A histidine on a loop, flanked by the aromatic side chains of nearby strands, marks this site on L-malyl-CoA/beta-methylmalyl-CoA lyase (citE1) from Haloarcula marismortui.

Target sequence: MTRLCRTFQTAPAAIPNDNSAKFLVSGLTSKGFQAPDWLVPDIEDGTAPSMKDEAVDNIIEHIPDHADDFAGDILPRVEWAYDDANARERGIEQVTRLAEAVGEELDGFVFPKVGRLDDVRDAAGVIADAERDAGLPEGTLEMAIILETAPGRSDLREICQYATDSRLSGLVFGPVDYTAELGGRTLDGERPRWDGLLEALSNETSAADIVAIGGPFDQLFHERAGVTYYNAEGYADQVAYEATIGIDGSWSLHPKQTEQANRIHMPTVEEMERDLHKIESFNEAKREGTGAVVVDGQMVDEATYKNFANTVKTVRAIDETHPAQTEAYYDDDLLARARDVELIFG

Starting nanobody: QVQLVESGGGMVQPGGSLRLSCAASGFTFSSYEMSWVRRAPGKGPEWVSTISSSGGSTSYADSVKGRFTISRDNAKNTLYLQMNSLKPEDTALYYCARGFKTYYSGTIRYGMDVWGQGTQVTVSS

Structure prediction before any mutation:
Amino acid sequence: MTRLCRTFQTAPAAIPNDNSAKFLVSGLTSKGFQAPDWLVPDIEDGTAPSMKDEAVDNIIEHIPDHADDFAGDILPRVEWAYDDANARERGIEQVTRLAEAVGEELDGFVFPKVGRLDDVRDAAGVIADAERDAGLPEGTLEMAIILETAPGRSDLREICQYATDSRLSGLVFGPVDYTAELGGRTLDGERPRWDGLLEALSNETSAADIVAIGGPFDQLFHERAGVTYYNAEGYADQVAYEATIGIDGSWSLHPKQTEQANRIHMPTVEEMERDLHKIESFNEAKREGTGAVVVDGQMVDEATYKNFANTVKTVRAIDETHPAQTEAYYDDDLLARARDVELIFG
Amino acid sequence: QVQLVESGGGMVQPGGSLRLSCAASGFTFSSYEMSWVRRAPGKGPEWVSTISSSGGSTSYADSVKGRFTISRDNAKNTLYLQMNSLKPEDTALYYCARGFKTYYSGTIRYGMDVWGQGTQVTVSS
Repeated sequence: MTRLCRTFQTAPAAIPNDNSAKFLVSGLTSKGFQAPDWLVPDIEDGTAPSMKDEAVDNIIEHIPDHADDFAGDILPRVEWAYDDANARERGIEQVTRLAEAVGEELDGFVFPKVGRLDDVRDAAGVIADAERDAGLPEGTLEMAIILETAPGRSDLREICQYATDSRLSGLVFGPVDYTAELGGRTLDGERPRWDGLLEALSNETSAADIVAIGGPFDQLFHERAGVTYYNAEGYADQVAYEATIGIDGSWSLHPKQTEQANRIHMPTVEEMERDLHKIESFNEAKREGTGAVVVDGQMVDEATYKNFANTVKTVRAIDETHPAQTEAYYDDDLLARARDVELIFG
Repeated sequence: QVQLVESGGGMVQPGGSLRLSCAASGFTFSSYEMSWVRRAPGKGPEWVSTISSSGGSTSYADSVKGRFTISRDNAKNTLYLQMNSLKPEDTALYYCARGFKTYYSGTIRYGMDVWGQGTQVTVSS
């Protein structure tokens, strides 16, 4: 994994409130494990139709005040739809305005409801045009897309292959819009699981070396006898499943979800101890002139070493961006070993 | 590190009074709405009262209106519940809970995310 995105946190860029930027600013000022790797100021489904212009205004107003202190990446979700020319027109205007006003502070854009590869290319072209118009170097702004249409699903492989030499750096699953487009239904409270799609997403994004991000978990609360409380276990179960099948990150609707997903996507202390031990043992054996060694009953050679090195690389990426998180999660000695060990093969 | 610690429970006769306290730490107390929830023996949780972050707005379950008063001291990071005219049916474990709001699909949703360990209130002769 070469791009850090344990968490993709959407935050409405405007809400019907005296402080319409409340959730945007909360995301920009998040601390500790509530700080997402990707903050997504949401102009699209997270903001009411009548407030889209205010959402853009809020992003322009507040990003410059907070971007230097925000450790993660900032990628607004603009309007778009492969089959809606008006949504596309509004999205083009939003990208153009944001790139011009705050493009130096942004890391990219998220495009919802993309269609086939040609539509993805069109979205990338919108960013390229906005860079030129704003005087930004080509490639300054990344693109992530939400895979939530039947045509997008049909072209999944082609879209991921396109990412190899483009600004496309991540694919995000949108289960609500996807289910609706296919005519799917909820029966007796059972929601579609889409496990096959998530497995395909993990496979195709891994082949292209880009990130895969799971869909939102909107069952935020339990309700019992007039008491409404946070559904921590439901979200944790979804994030754990996503992690086990190789999805790189999870969608978050709130800093509480971000904290859970950030922690679940950390390499565990046990994984770190195990993998560091194998790396350190191999490095010592290499000084003695052998290319392979058995450690704890497992052969460690160049190919298997790279698997152990990935754990260390992941921790180093998190540590570079969010040292407060790694320092809170790992003890000082373990973290120091991860920071210092030589990665002979990488 | 977010903690809520309730105190002030005990045994009291019907018609009596108690004042519960909840000490908060590890978060900016004045930024959050706070609630009291109770759980009677053999029953699920029951919402009792909620107070806004500033303390300017309060609400109560019908079963406790006029008898219970919620308040807060933001300088001391403490939530209170004054319980008067206690009845046997008020016997329960009383929890302090922190609220939070989300905005999703055009709707502000309210819920509770952090709970204390509770303080027991027993009303019996």

All structures and changes in binding are computed, and none is confirmed by measurement. Nanobody numbering is sequential, and each round alters the parent, the best binder so far.

Do Y to W at position 104 and I to L at position 108 reduce affinity?

Prediction: No, they leave it about as it is. In CDR3, W104 keeps the tyrosine's contacts with target D218 and L253 and adds P216, while L108 newly reaches target F23. The extra contact brings no clear benefit, so the parent stays.

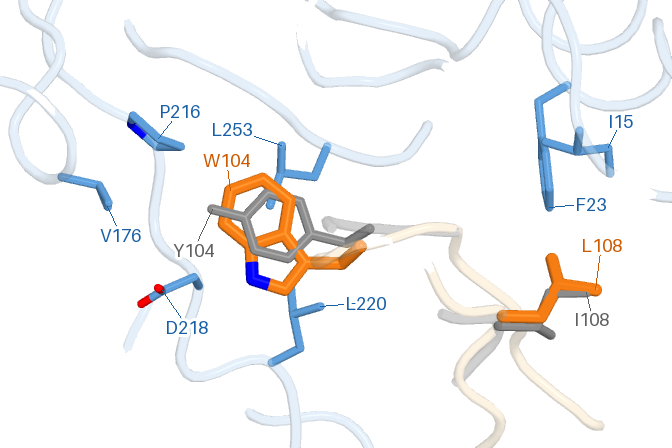
Y to W at 104 and I to L at 108 near target F23, D218 and L253, with old side chains gray, new ones orange and target residues blue. Here and below, any dashes link polar atoms that lie close in one sampled model; some don't hold up in repeat predictions, and the text doesn't count them.

Does the binder gain or lose affinity with K to E at 101, Y to R at 104 and I to L at 108?

Prediction: It loses a little, and the parent stays. E101 and R104 form salt bridges with target K22 and D218, respectively. These may not make up for removing the aromatic ring beside target L253.

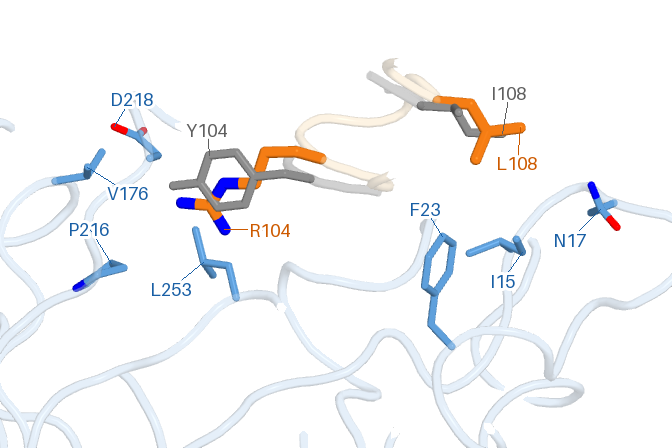
Y to R at 104 and I to L at 108, with target F23, D218 and L253.

Good or bad for binding: K to E at 101, S to R at 105 and I to L at 108?

Prediction: Good, and all three carry forward. Where K101 only grazed the target, E101 pairs with its K22 and makes a backbone hydrogen bond to its H254. Previously unengaged, positions 105 and 108 meet target V176 and F23. The advantage over the previous round could come from keeping Y104, adding R105 or both.

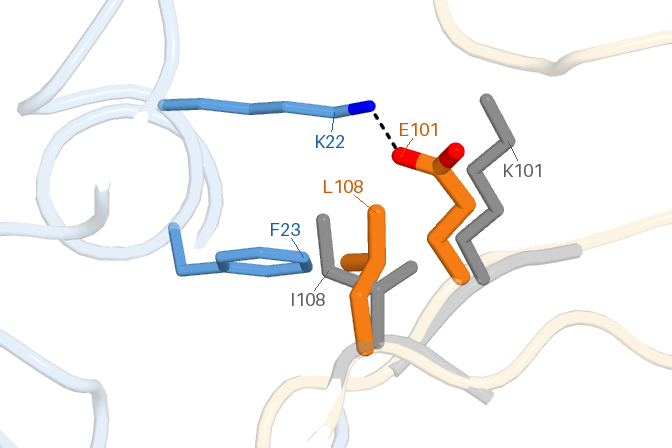
K to E at 101 and I to L at 108, with target K22 and F23.

Is the combination of T to W at 102, R to S at 105 and T to K at 107 affinity-enhancing, affinity-reducing or neutral?

Prediction: Strongly affinity-reducing, so it is dropped. W102 adds target F221 and Y230 to the threonine's L220 and H254, S105 loses target V176, and K107 finds no lasting partner. Crowding by the indole or loss of the arginine could be responsible.

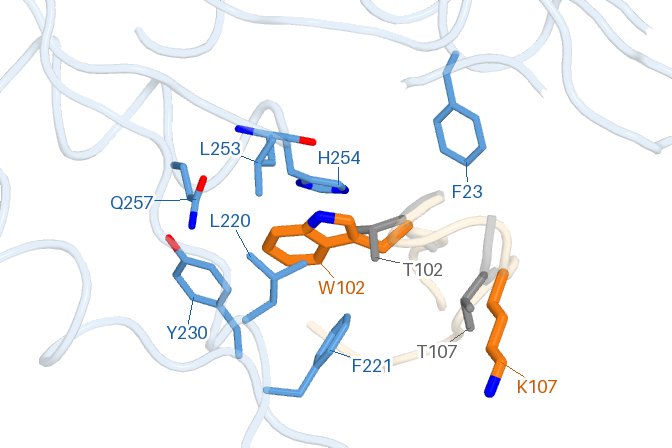
T to W at 102 and T to K at 107, with target L220, F221 and H254.

Is binding better, worse or the same with E to T at 101 and T to V at 102?

Prediction: Better, making this the parent. T101 gives up the salt bridge to target K22, while V102 stays against target L220 and H254. Valine has threonine's shape without the hydroxyl, which may suit the nonpolar leucine, though neither substitution is tested alone.

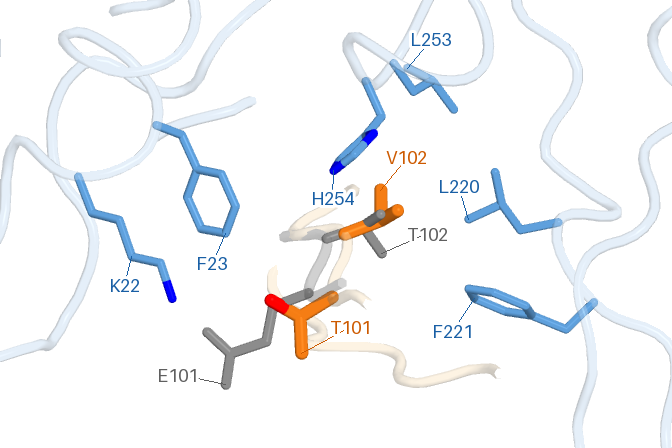
E to T at 101 and T to V at 102, with target K22, L220 and H254.

How would L to Y at 108 and G to A at 111 change the interaction?

Prediction: They would weaken it greatly, and the parent stays. Y108 still meets target F23. Where glycine only brushed the target's strands, A111 presses against their F221, Y229 and Y230, and binder R105 loses a salt bridge to target D45. The added methyl may displace CDR3.

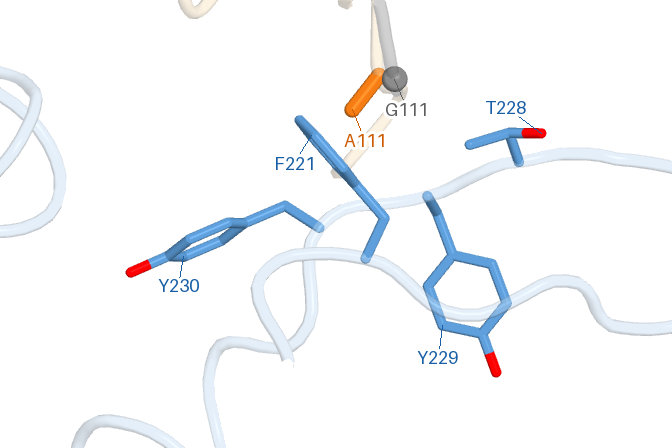
G to A at 111, with target F221, Y229 and Y230.

Does S to Y at 53 reduce affinity?

Prediction: No, it stays about level, and the parent is kept. Unlike serine, this CDR2 tyrosine reaches the target, hydrogen-bonding to N19 and lying against K22. The contacts do not explain the lack of gain.

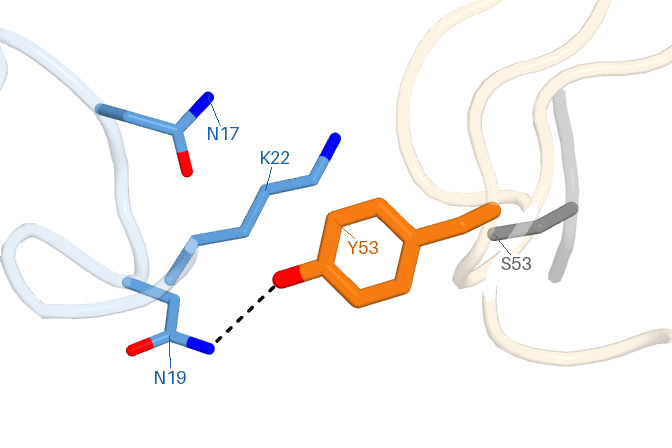
S to Y at 53, with target N19 and K22.

Is affinity gained or lost with V to I at 102 and L to Y at 108?

Prediction: A little is lost, so neither is kept. I102 retains target L220 and H254, while Y108 trades target F23 for I15 and P16, hydrogen-bonding to the P16 backbone. Isoleucine may be slightly too large, but its effect is not isolated.

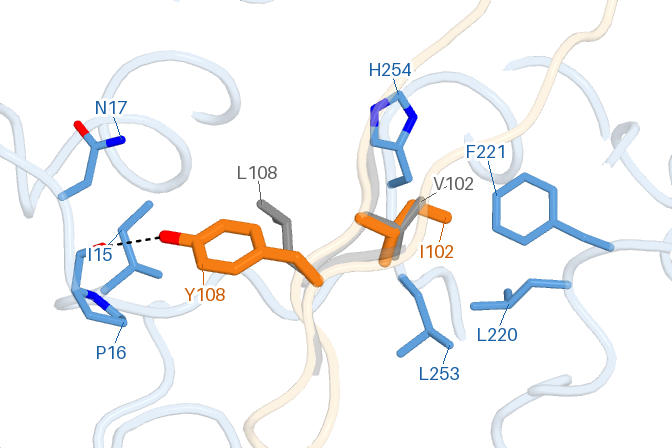
V to I at 102 and L to Y at 108, with target I15, P16, L220 and H254.

Good or bad for binding: F to Q at 100, Y to K at 104 and M to W at 112?

Prediction: Very bad, and the parent stays. The variant cannot be placed reliably on the target. In the parent, F100 nestles among target F221, Y230, H254 and K256, Y104 covers target D218 and L253, and M112 pairs backbones with target T228 and Y230. Disturbing any of these could explain the loss.

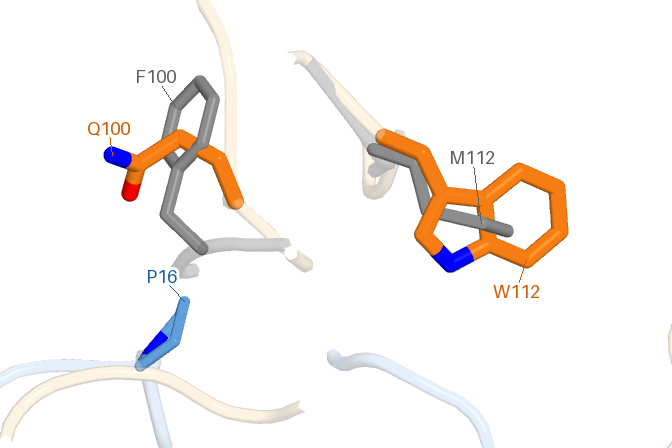
F to Q at 100 and M to W at 112, with target P16 and the old binder overlaid on the new pose.

Are S to Q at 31, T to Y at 50, S to E at 53 and L to Y at 108 together affinity-enhancing, affinity-reducing or neutral?

Prediction: Affinity-enhancing, and all four carry forward. E53 gains a salt bridge to target K22, and Y108 again leaves target F23 for I15 and P16. Positions 31 and 50 make no lasting contact before or after. The charge pair plausibly helps, though credit cannot be divided.

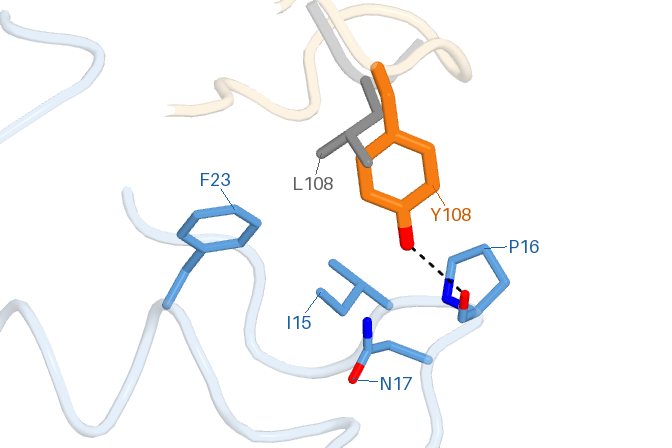
L to Y at 108, with target I15, P16 and F23.

Is binding better, worse or the same with Q to S at 31 and S to R at 54?

Prediction: About the same, so the parent stays. Position 31 remains unengaged, and R54 only skims target D18 and N19, forming no steady salt bridge.

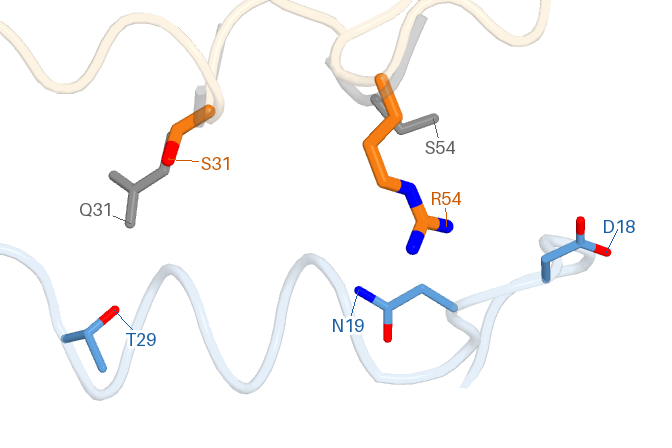
Q to S at 31 and S to R at 54, with target D18, N19 and T29.

How would Y to W at 32 change the interaction?

Prediction: It likely wouldn't, and the parent is kept. Either CDR1 ring merely grazes target Q34, so the larger surface seems to go unused.

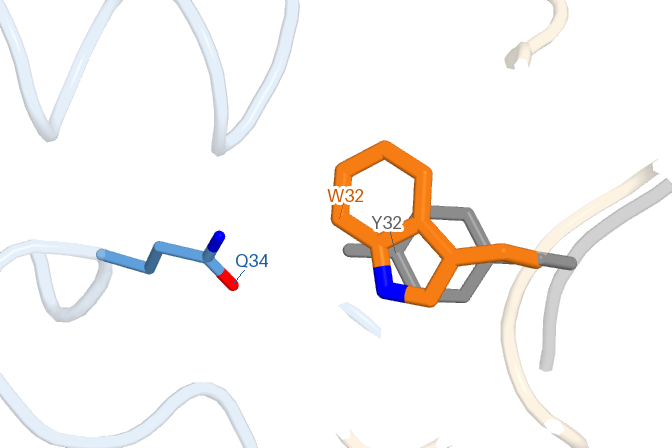
Y to W at 32, with target Q34.

Does Q to R at 31 reduce affinity?

Prediction: No, it is essentially unchanged, and the parent stays. Arginine reaches farther than glutamine but makes only glancing contact with target S26, T29 and S30.

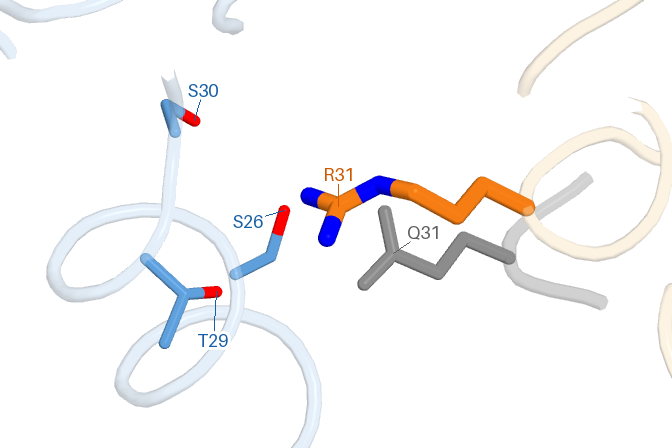
Q to R at 31, with target S26, T29 and S30.

Does the binder gain or lose affinity with Q to S at 31 and V to W at 102?

Prediction: It loses a great deal, and both are dropped. W102 adds target F221 to the valine's contacts, while binder Y108 loses its hold on target P16. S31 is unengaged and was tolerated earlier, so bulk at 102 is the likelier cause.

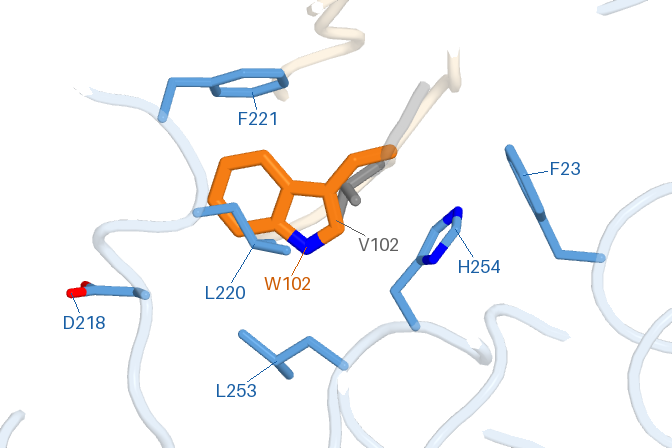
V to W at 102, with target L220, F221 and H254.

Good or bad for binding: Q to R at 31, Y to W at 32 and P to S at 88?

Prediction: Good, and all three are kept. R31 now hydrogen-bonds to target S26, T29 and S30, and position 32 shifts from grazing target Q34 to resting against H254 and K256. Each was neutral alone, so they may cooperate to reseat CDR1. Framework S88 has no steady target contact, but an indirect contribution remains possible.

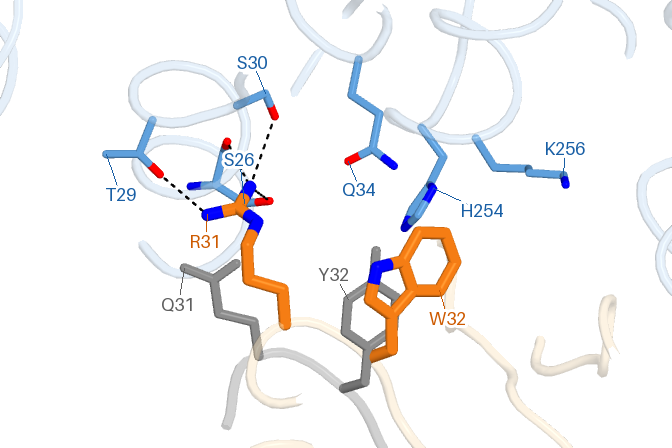
Q to R at 31 and Y to W at 32, with target S26, T29, S30, H254 and K256.

This is the best design overall, predicted to bind far better than the start, with a confidently modelled interface: QVQLVESGGGMVQPGGSLRLSCAASGFTFSRWEMSWVRRAPGKGPEWVSYISESGGSTSYADSVKGRFTISRDNAKNTLYLQMNSLKSEDTALYYCARGFTVYYRGTYRYGMDVWGQGTQVTVSS

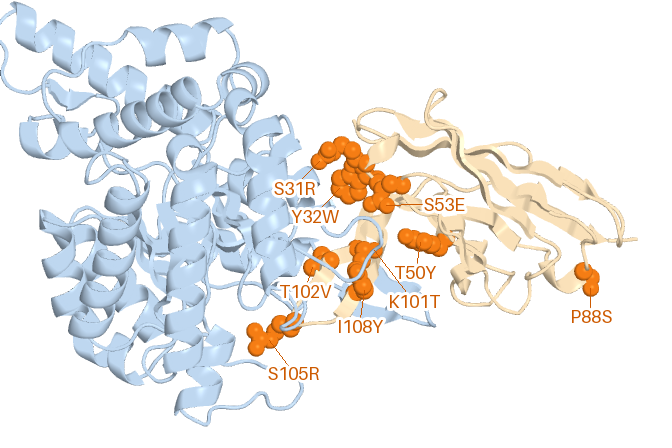
The final complex, with the target pale blue, the binder pale orange and side chains that differ from the start as orange spheres.

What does this target want from a binder? The predictions favor an interface carried by CDR3. Aromatic F100 sits among target F221, Y230 and H254, Y103 and Y108 lie against target I15 and P16, and Y104 covers target D218 and L253. The M112 backbone pairs with target T228 and Y230, and a small nonpolar valine at 102 fits target L220 and H254.

Around this core, the favored combinations place R105 by target D45, E53 by target K22, and R31 together with W32 in CDR1. The predictions argue against tryptophan at 102 and against replacing F100, Y104 and M112 together, and more tentatively against enlarging G111. Added contacts alone often bring no predicted gain.